# Nanobody contacts with a domain of collagen XXI

The target is a domain of the collagen alpha-1(XXI) chain (UniProt Q96P44).

Target sequence: GFDILLGLDVNKKVKKRIQLSPKKIKGYEVTSKVDLSELTSNVFPEGLPPSYVFVSTQRFKVKKIWDLWRILTIDGRPQIAVTLNGVDKILLFTTTSVINGSQVVTFANPQVKTLFDEGWHQIRLLVTEQDVTLYIDDQQIENKPLHPVLGILINGQTQIGKYSGKEETVQFDVQKLRIYCDP

Starting nanobody, numbered sequentially along the chain: EVQLVESGGGVVQPGGSLRLSCAASGFTFSSYRLYWYRQAAGIERELIASIYSGGRTNYVDSVKGRFTISRDNSENTMYLQMNSLRAEDTGLYYCARVEYTYTSGTYTYFDYWGQGTLVTVSS

Predicted structure:
């Protein structure tokens, strides 16, 4: 798998740590002063397979729309994004599509609102060639179909923790942000 | 209002150098990605380089190694240093701010452009 926190050098860029117990420091407090970006070719040199699992563990107080994780084209357009919409309290998944270049899947099940309670939550997105399934805290929430995907272009930037459409870093806490490519 | 003003274009011999500037106003400069595009006569505008708010850069292959994009957030100015210029680099050079937002199941893109500055590479 891919550790996106490691791939973006979060351990070097983020100085503040979250201590979960007296002996254990397992998270990062991300402030608006850091830039969590890296060339996609350095993080995903062979791109992403059509099937993978995204897993993240985070907490946040942000009420705006922001991208927990995004992969941009060289001209700054989203190819993949996991978006937390704090206005409507929903989750959006963007990926590539043979139809129109991209597609957006909206997860608006009322259980998704729990992500916005300022507590720690795990998000798991199981992405296959035919669908995407959202799990929150090990509970399956919703499965939605996908149109066939394209591969990603790796000549742009991979980023975490950015306001949607902007380069400003979101203030949030993160423990885990990983991609598993072996289903 | 968002304004982008390019300068520094001119006539140069092949192998020469030019430095372009893009002065920005009307927005929080440090919060945005910025881009250089160019347009030769009779063809569509092409992306050549980008710079992210944290200073990370991307280049298309045709300019990589010859052009350097940079920004000075204290002066609200982006630069393009162009070295080893070739005849095919001739064109109108634009700076741009490209952003997007997600609403109602779709992306909406906002492109802000300067007026362009002309670069002519001729022997």
């Amino acid at each position: 798998g891919f550790d996106i926190l490691l791939g973006l050098d979060v351990n070097k860029k983020v100085k503040k740590r979250i201590q979960l117990s007296p002996k254990k420091i397992k998270g990062y407090e991300v402030t608006s002063k850091v830039d969590l970006s890296e060339l996609t070719s350095n993080v995903f040199p062979e791109g992403l397979p059509p099937s993978y699992v995204f897993v993240s563990t985070q907490r946040f107080k942000v009420k705006k729309i922001w991208d927990l994780w995004r992969i941009l084209t060289i001209d700054g357009r989203p190819q993949i994004a996991v978006t937390l919409n704090g206005v409507d309290k929903i989750l959006l998944f963007t990926t590539t599509s043979v139809i129109n270049g991209s597609q957006v899947v909206t997860f608006a099940n009322p259980q998704v609102k729990t992500l916005f309670d300022e507590g720690w939550h795990q998000i798991r997105l199981l992405v296959t060639e035919q669908d995407v399934t959202l799990y929150i805290d090990d509970q399956q929430i919703e499965n939605k179909p996908l149109h066939p995907v394209l591969g990603i272009l790796i000549n742009g930037q991979t980023q975490i923790g950015k306001y949607s459409g902007k380069e400003e870093t979101v203030q949030f806490d993160v423990q885990k942000l990983r991609i598993y490519c072996d289903p | 209002e968002v304004q982008l003003v390019e300068s520094g274009g001119g006539v140069v011999q092949p192998g020469g150098s030019l430095r372009l500037s893009c002065a920005a106003s009307g927005f929080t400069f440090s919060s945005y990605r910025l881009y250089w595009y160019r347009q030769a006569a009779g063809i569509e505008r092409e992306l050549i380089a980008s710079i992210y708010s944290g200073g990370r850069t991307n280049y298309v292959d045709s300019v990589k190694g010859r052009f350097t994009i940079s920004r000075d957030n204290s002066e609200n100015t982006m630069y393009l240093q162009m070295n080893s210029l070739r005849a095919e680099d001739t064109g109108l050079y634009y700076c741009a701010r490209v952003e997007y937002t997600y609403t109602s199941g779709t992306y909406t893109y906002f492109d802000y452009w300067g007026q362009g500055t002309l670069v002519t590479v001729s022997s």

All structures and binding outcomes here are predictions from computer-generated interfaces, and none has been measured.

## CDR1 and the flank of CDR2

Design 1 applies Ser31Asp + Arg56Ser to the nanobody, and predicted affinity improves over the start, which has no reliable binding pose. Asp31 in CDR1 lies near the like-charged target Glu168, while Ser56 in CDR2 only grazes target Gln157. Neither contact explains the gain, and neither edit can be credited alone. Both enter the baseline, the best design so far, on which each new design is built.

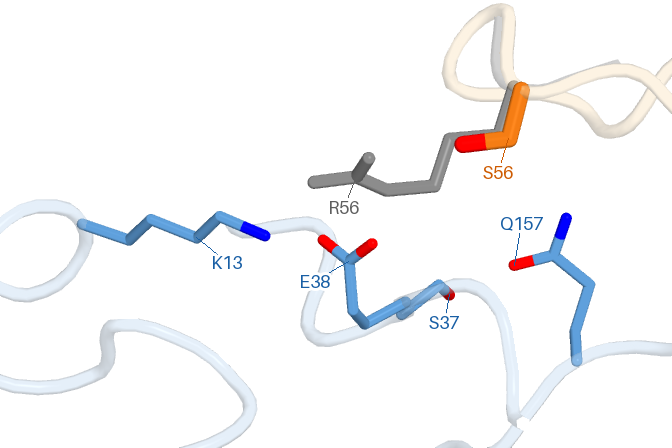
Arg56Ser beside target Lys13, Ser37, Glu38 and Gln157, with the old side chain gray, the new one orange and target residues blue. Dashes in these pictures mark polar contacts in a single prediction; the discussion ignores those that don't recur across predictions.

Design 2, Arg33Ala + Asn58Tyr, is predicted to be favorable for binding. Arg33 in CDR1 forms a salt bridge with target Glu167 but also approaches target Arg70; alanine still touches Glu167 and avoids that like charge. In CDR2, Tyr58 rests against target Ile74 and Asn155, giving up asparagine's hydrogen bonds to the Asn155 backbone and target Gln157. Elsewhere, binder Asp111 gains a salt bridge with target Arg77. Relief of crowding or repulsion at position 33 may contribute, and both edits are kept.

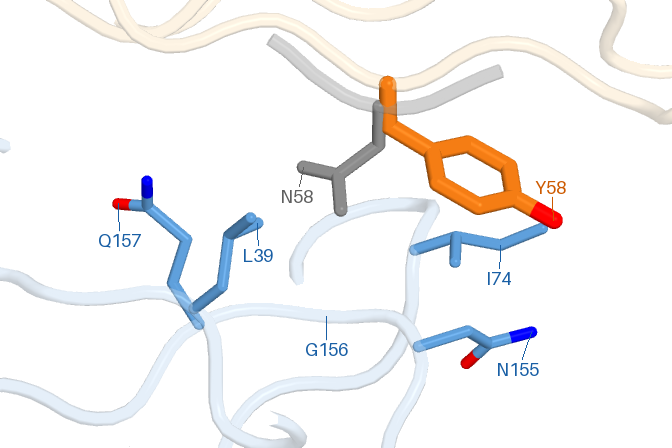
Asn58Tyr with target Leu39, Ile74, Asn155, Gly156 and Gln157.

In design 3, Ala33Tyr probably impairs modelled binding severely. Alanine fits against target Glu167, whereas with tyrosine the nanobody cannot be placed reliably. The site may lack room for an aromatic ring. Ala33 stays.

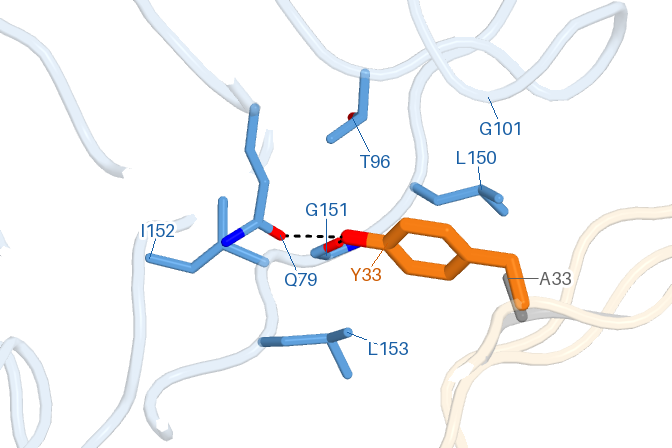
Ala33Tyr, with the previous binder overlaid on the new pose, near target Gln79, Thr96, Leu150 and Ile152.

As far as predicted binding goes, Asp31Lys in design 4 is strongly detrimental. Asp31 shares a backbone-to-backbone hydrogen bond with target Glu167 and sits near target Glu168. Lysine might seem the better partner for these acids, yet it leaves no dependable pose, so local charge matching does not explain the result. The edit is dropped.

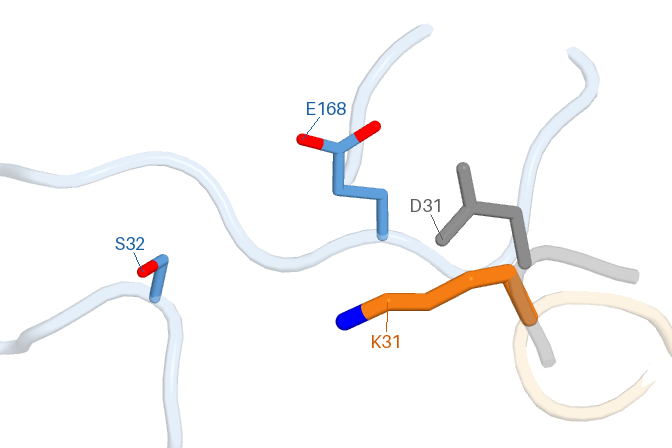
Asp31Lys with target Ser32 and Glu168.

Per the model, Ala33His + Tyr58Asn in design 5 probably lowers affinity by a wide margin. The baseline holds Ala33 against target Glu167 and Tyr58 against target Ile74 and Asn155, but the variant has no trustworthy interface to compare. Histidine may crowd position 33, as suggested for tyrosine, although this design alone cannot separate the edits. The baseline is unchanged.

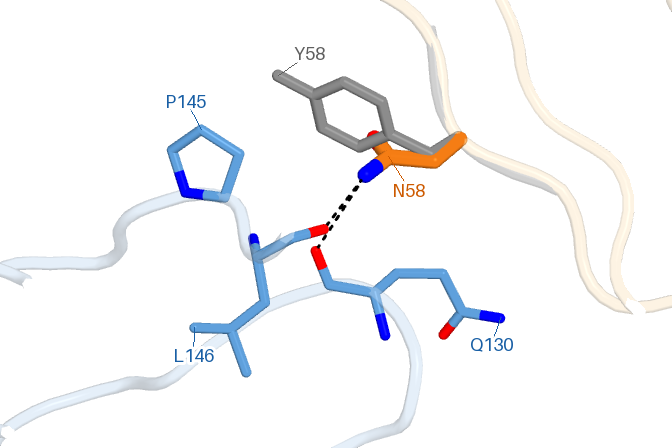
Tyr58Asn, with the previous binder overlaid on the new pose, near target Gln130, Pro145 and Leu146.

Design 6 makes Tyr58Asn alone, and computed affinity improves slightly over the baseline. Asparagine keeps the contact with target Ile74 and replaces the ring's contact with target Asn155 by a hydrogen bond to that residue's backbone. A small amide appears to suit this exposed stretch of main chain. Because design 5 differs from this one only by His33, its loss points to the histidine. Asn58 is carried forward.

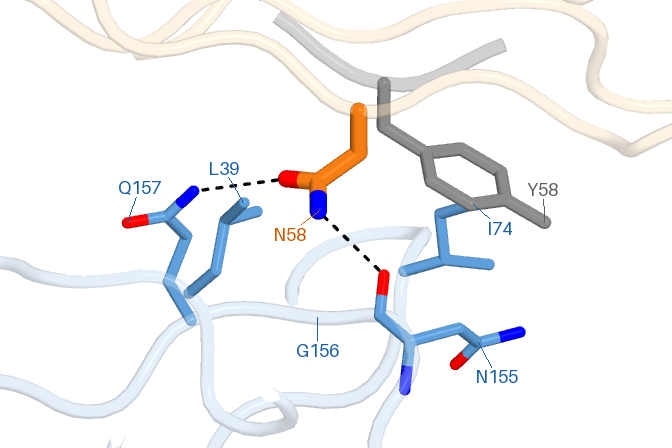
Tyr58Asn among target Leu39, Ile74, Asn155, Gly156 and Gln157.

## CDR3, CDR2 and the adjoining CDR1 site

Design 7, Thr101Asp + Thr108Glu, is expected to be unfavorable for binding. Neither CDR3 position touches the target consistently, before or after. Binder Tyr35 gains contact with target Gly76, and binder Tyr100 a hydrogen bond to the backbone of target Gly165, so the contacts do not account for the loss. The added negative charge might alter the loop's shape. Both threonines stay.

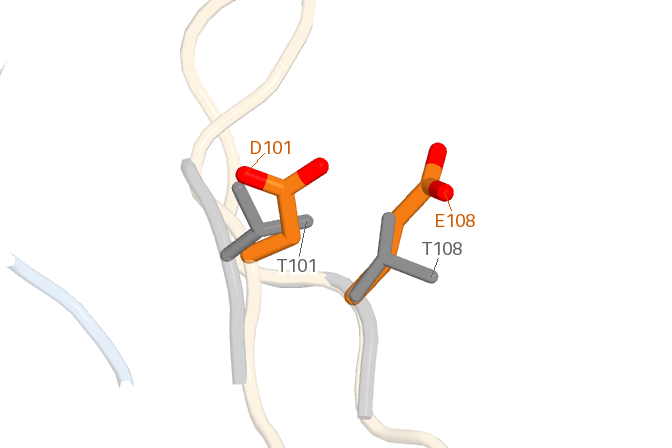
Thr101Asp + Thr108Glu, with no target residue near enough to be drawn.

In design 8, Gly54Ser probably makes little or no difference to modelled binding. Glycine in the CDR2 turn just reaches target Asp35, while serine lies against it and forms a hydrogen bond. The Tyr35 and Tyr100 contacts of design 7 also appear. One possible reading is that the new bond only repays the cost of displacing water from the polar groups. The edit is not kept.

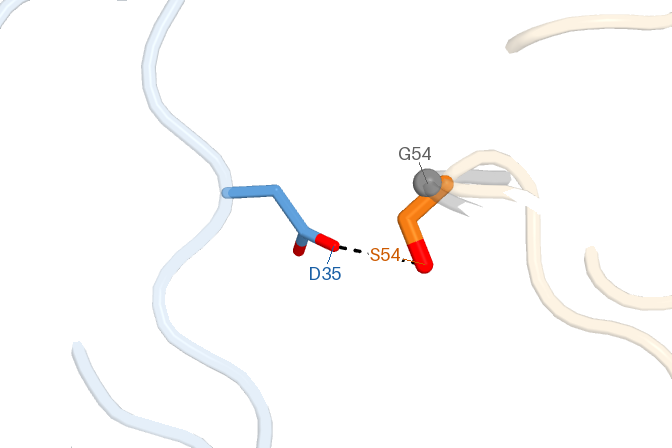
Gly54Ser next to target Asp35.

For predicted binding to the target, Ala33Arg + Asn58Tyr in design 9 is highly detrimental. No reliable pose replaces the one in which Ala33 meets target Glu167 and Asn58 bonds to the backbone of target Asn155. This sequence differs from design 2 only by Arg33, which implicates the long, charged side chain. Arginine does allow a pose alongside Asn58 in design 1, however, so its cost seems to depend on its surroundings. Neither edit is kept.

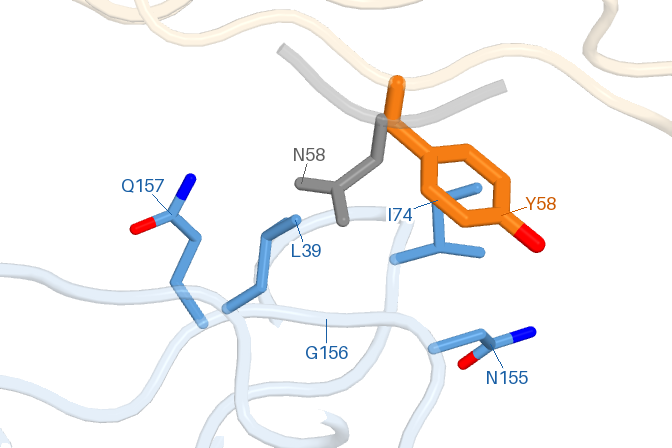
Asn58Tyr near target Leu39, Ile74, Asn155, Gly156 and Gln157.

According to the model, Ser56Tyr in design 10 probably lowers affinity. Serine hydrogen-bonds to target Gln157. Tyrosine instead spreads over target Ser37, Glu38 and Gln157, bonding to target Lys13 and the Ser37 backbone. Meanwhile, binder Asn58 loses its bond to the backbone of target Asn155. The ring may win its contacts at the price of shifting CDR2, and a larger footprint does not help here. Ser56 remains.

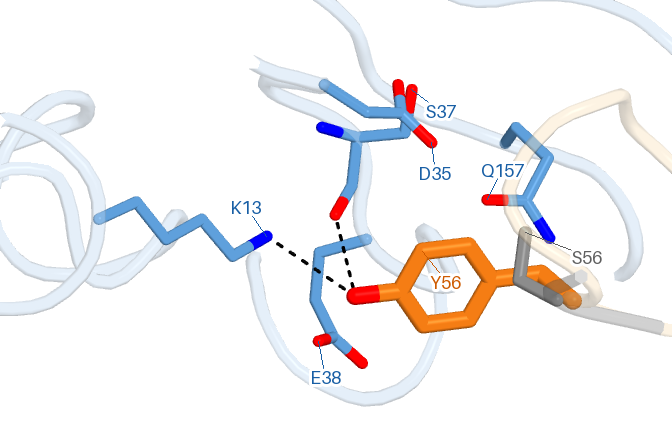
Ser56Tyr with target Lys13, Asp35, Ser37, Glu38 and Gln157.

Design 11 combines Gly54Ser + Ser56His + Tyr109Thr, and predicted affinity rises above the baseline. Ser54 bonds through its backbone to target Asp35, and His56 trades serine's bond to target Gln157 for contact with target Glu38. In CDR3, Tyr109 lies against target Arg77 and Pro78, whereas threonine touches only the arginine and adds a hydrogen bond to it. Elsewhere, binder Ser53 bonds to target Glu167, and binder Tyr100 and Tyr102 reach target Leu72 and Thr83, respectively. Ser54 alone is neutral in design 8, so the gain probably involves the other edits or the combination. All three join the baseline.

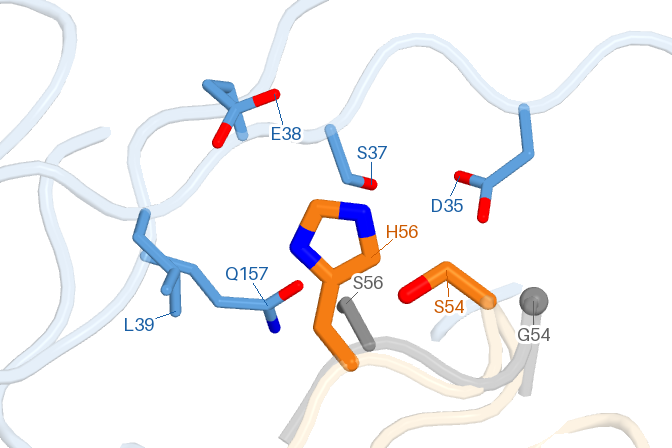
Gly54Ser + Ser56His with target Asp35, Ser37, Glu38, Leu39 and Gln157.

Design 12, Tyr52Lys + Asn58Thr + Thr109Met, is computed to be unfavorable for binding. Lys52 in CDR2 keeps tyrosine's contact with target Gln157 and adds a salt bridge to target Glu167. Thr58 and Met109 still touch target Ile74 and Arg77, respectively, but lack their predecessors' hydrogen bonds. Binder Ser50 also loses its bond to the Ile74 backbone, and binder Ser53 its bond to Glu167. These losses may outweigh the salt bridge, though no single edit can be blamed. All are discarded.

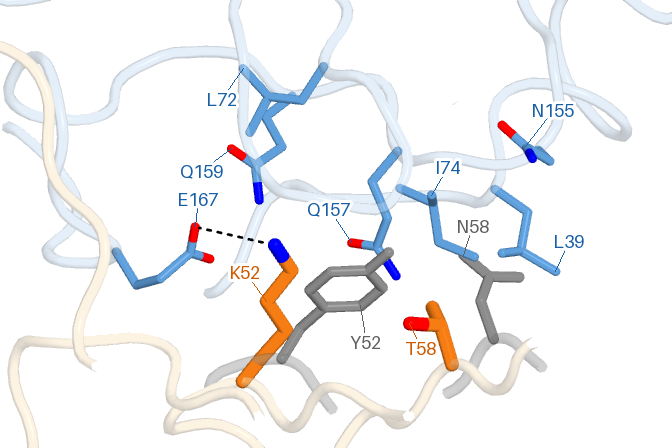
Tyr52Lys + Asn58Thr with target Leu39, Ile74, Asn155, Gln157 and Glu167.

## The base of CDR3 and the CDR1–CDR2 face

In design 13, Val98Lys probably improves modelled binding. Valine, near the start of CDR3, only skims target Asp75, Arg77 and Gly165. The longer lysine lies along Asp75 and Arg77 and forms a salt bridge with the aspartate. Closer contact and charge pairing appear to outweigh the nearby positive charge of the arginine. Lys98 is carried forward.

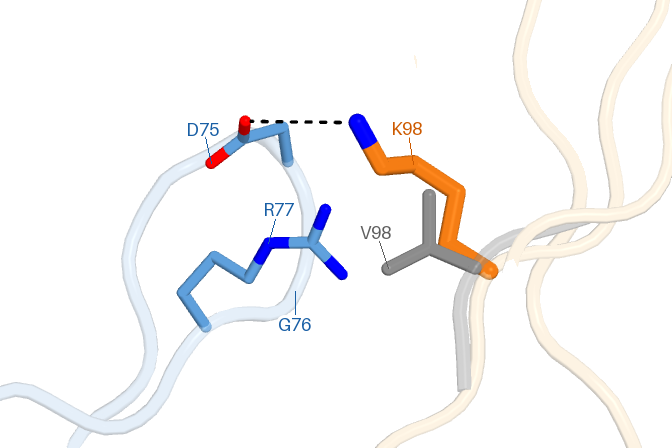
Val98Lys beside target Asp75, Gly76 and Arg77.

Where predicted binding is concerned, Ala33Ser + Thr101Lys + Tyr112Val in design 14 is detrimental. Ser33 makes only glancing contact with target Gln157 and Glu167, where alanine sits against the latter. Binder Asp31 and Ser53 lose backbone hydrogen bonds to Glu167, and binder Tyr32 leaves target Lys166, although binder Ser54 gains a bond to Gln157. CDR3 positions 101 and 112 have no lasting target contact in either form. A looser fit along the target's Lys166–Glu167 stretch may explain the loss, but its cause is not isolated. The baseline stands.

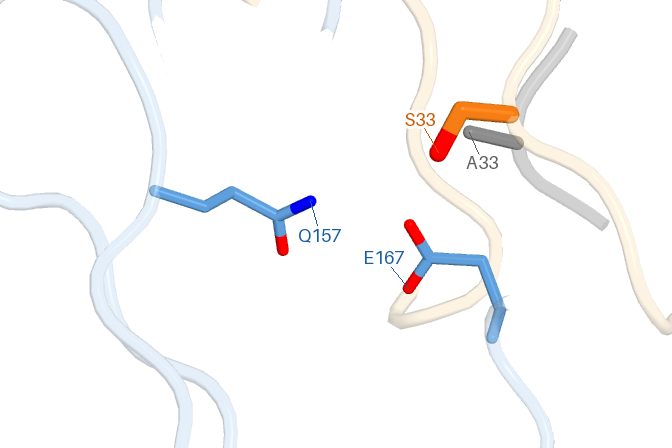
Ala33Ser with target Gln157 and Glu167.

Per the model, Ala33Asp + Asn58Gln in design 15 probably lowers affinity sharply. The baseline sets Ala33 against target Glu167 and Asn58 against target Ile74 and Asn155, while the variant has no credible placement. Aspartate would bring a negative charge to Glu167, and glutamine may be too long for asparagine's bond to the Asn155 backbone. Either could contribute, and neither is kept.

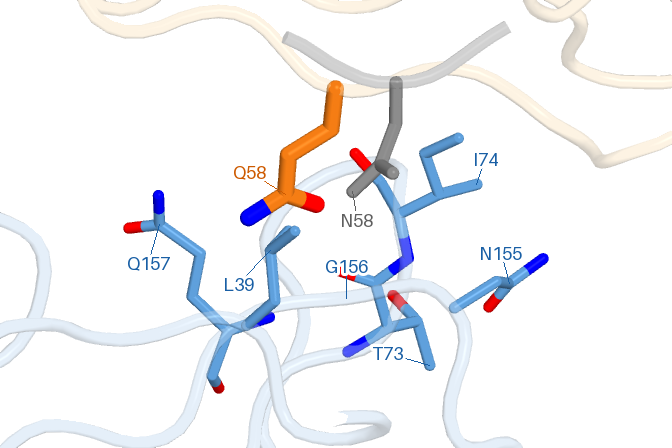
Asn58Gln with target Leu39, Thr73, Ile74, Asn155 and Gln157.

Design 16 makes Asp31Ser + Ala33Ser + Asn58Tyr, and expected affinity improves over the baseline. Ser31 gives up a backbone bond with target Glu167 but removes the negative charge beside target Glu168, to which binder Tyr32 now hydrogen-bonds. Ser33 bonds to target Gln157 and Glu167, engaging them more closely than in design 14. Tyr58 lies against target Ile74 and Asn155 without asparagine's hydrogen bond. The gain comes despite binder Lys98 losing its salt bridge and binder Ser53 leaving Glu167. Reduced repulsion may let CDR1 settle against the acidic loop, but the edits share the credit, and all are kept.

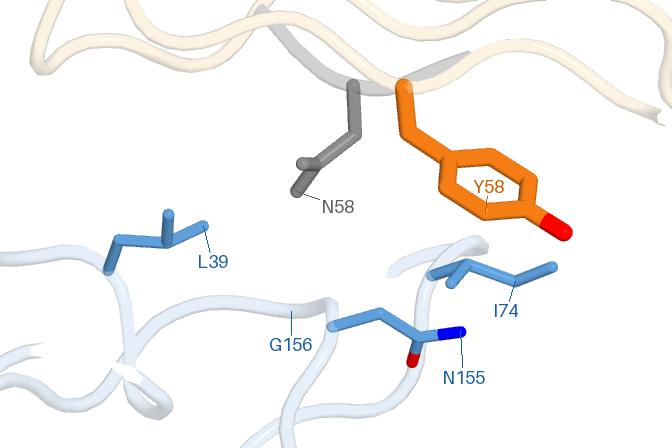
Asn58Tyr alongside target Leu39, Ile74, Asn155 and Gly156.

## The whole interface

Design 16 is the best overall, with a confidently modelled interface and far better predicted binding than the start. Its net edits are Arg33Ser + Gly54Ser + Arg56His + Asn58Tyr + Val98Lys + Tyr109Thr, with position 31 back to serine.

Final sequence: EVQLVESGGGVVQPGGSLRLSCAASGFTFSSYSLYWYRQAAGIERELIASIYSSGHTYYVDSVKGRFTISRDNSENTMYLQMNSLRAEDTGLYYCARKEYTYTSGTYTTFDYWGQGTLVTVSS

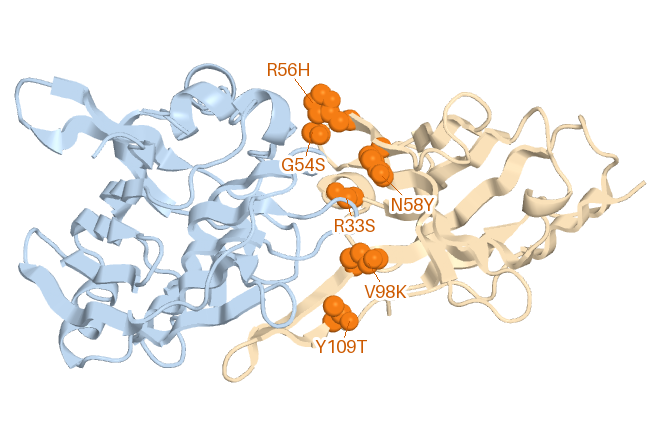
The whole final complex, with the target pale blue, the binder pale orange and side chains that differ from the start as orange spheres.

The predictions favor a small, uncharged residue at binder position 33, facing target Glu167: alanine, or serine where it can form hydrogen bonds. Binder Tyr32 covers the target's Lys166–Glu168 stretch, and binder Glu99 pairs with target Lys166. In CDR2, they favor modest polar side chains, with Ser53, Ser54 and His56 meeting target Asp35, Gln157 and Glu38, respectively. Binder Tyr52 lies against target Leu39 and Gln157, and position 58 accepts asparagine or tyrosine against target Ile74 and Asn155.

In CDR3, the predictions favor Lys98, which ends up bonded to the backbone of target Asp75, and accommodate Thr109 against target Arg77. Binder Tyr100 and Tyr107 flank target Pro78, while binder Tyr102 covers target Thr83, Leu92 and Val104, although no edit tests these rings.

The predictions argue against bulky side chains at binder position 33, lysine at 31 and tyrosine at 56. On the weaker evidence of combined edits, they also disfavor aspartate at 33, paired acids at 101 and 108, and trading established hydrogen bonds for a salt bridge from position 52.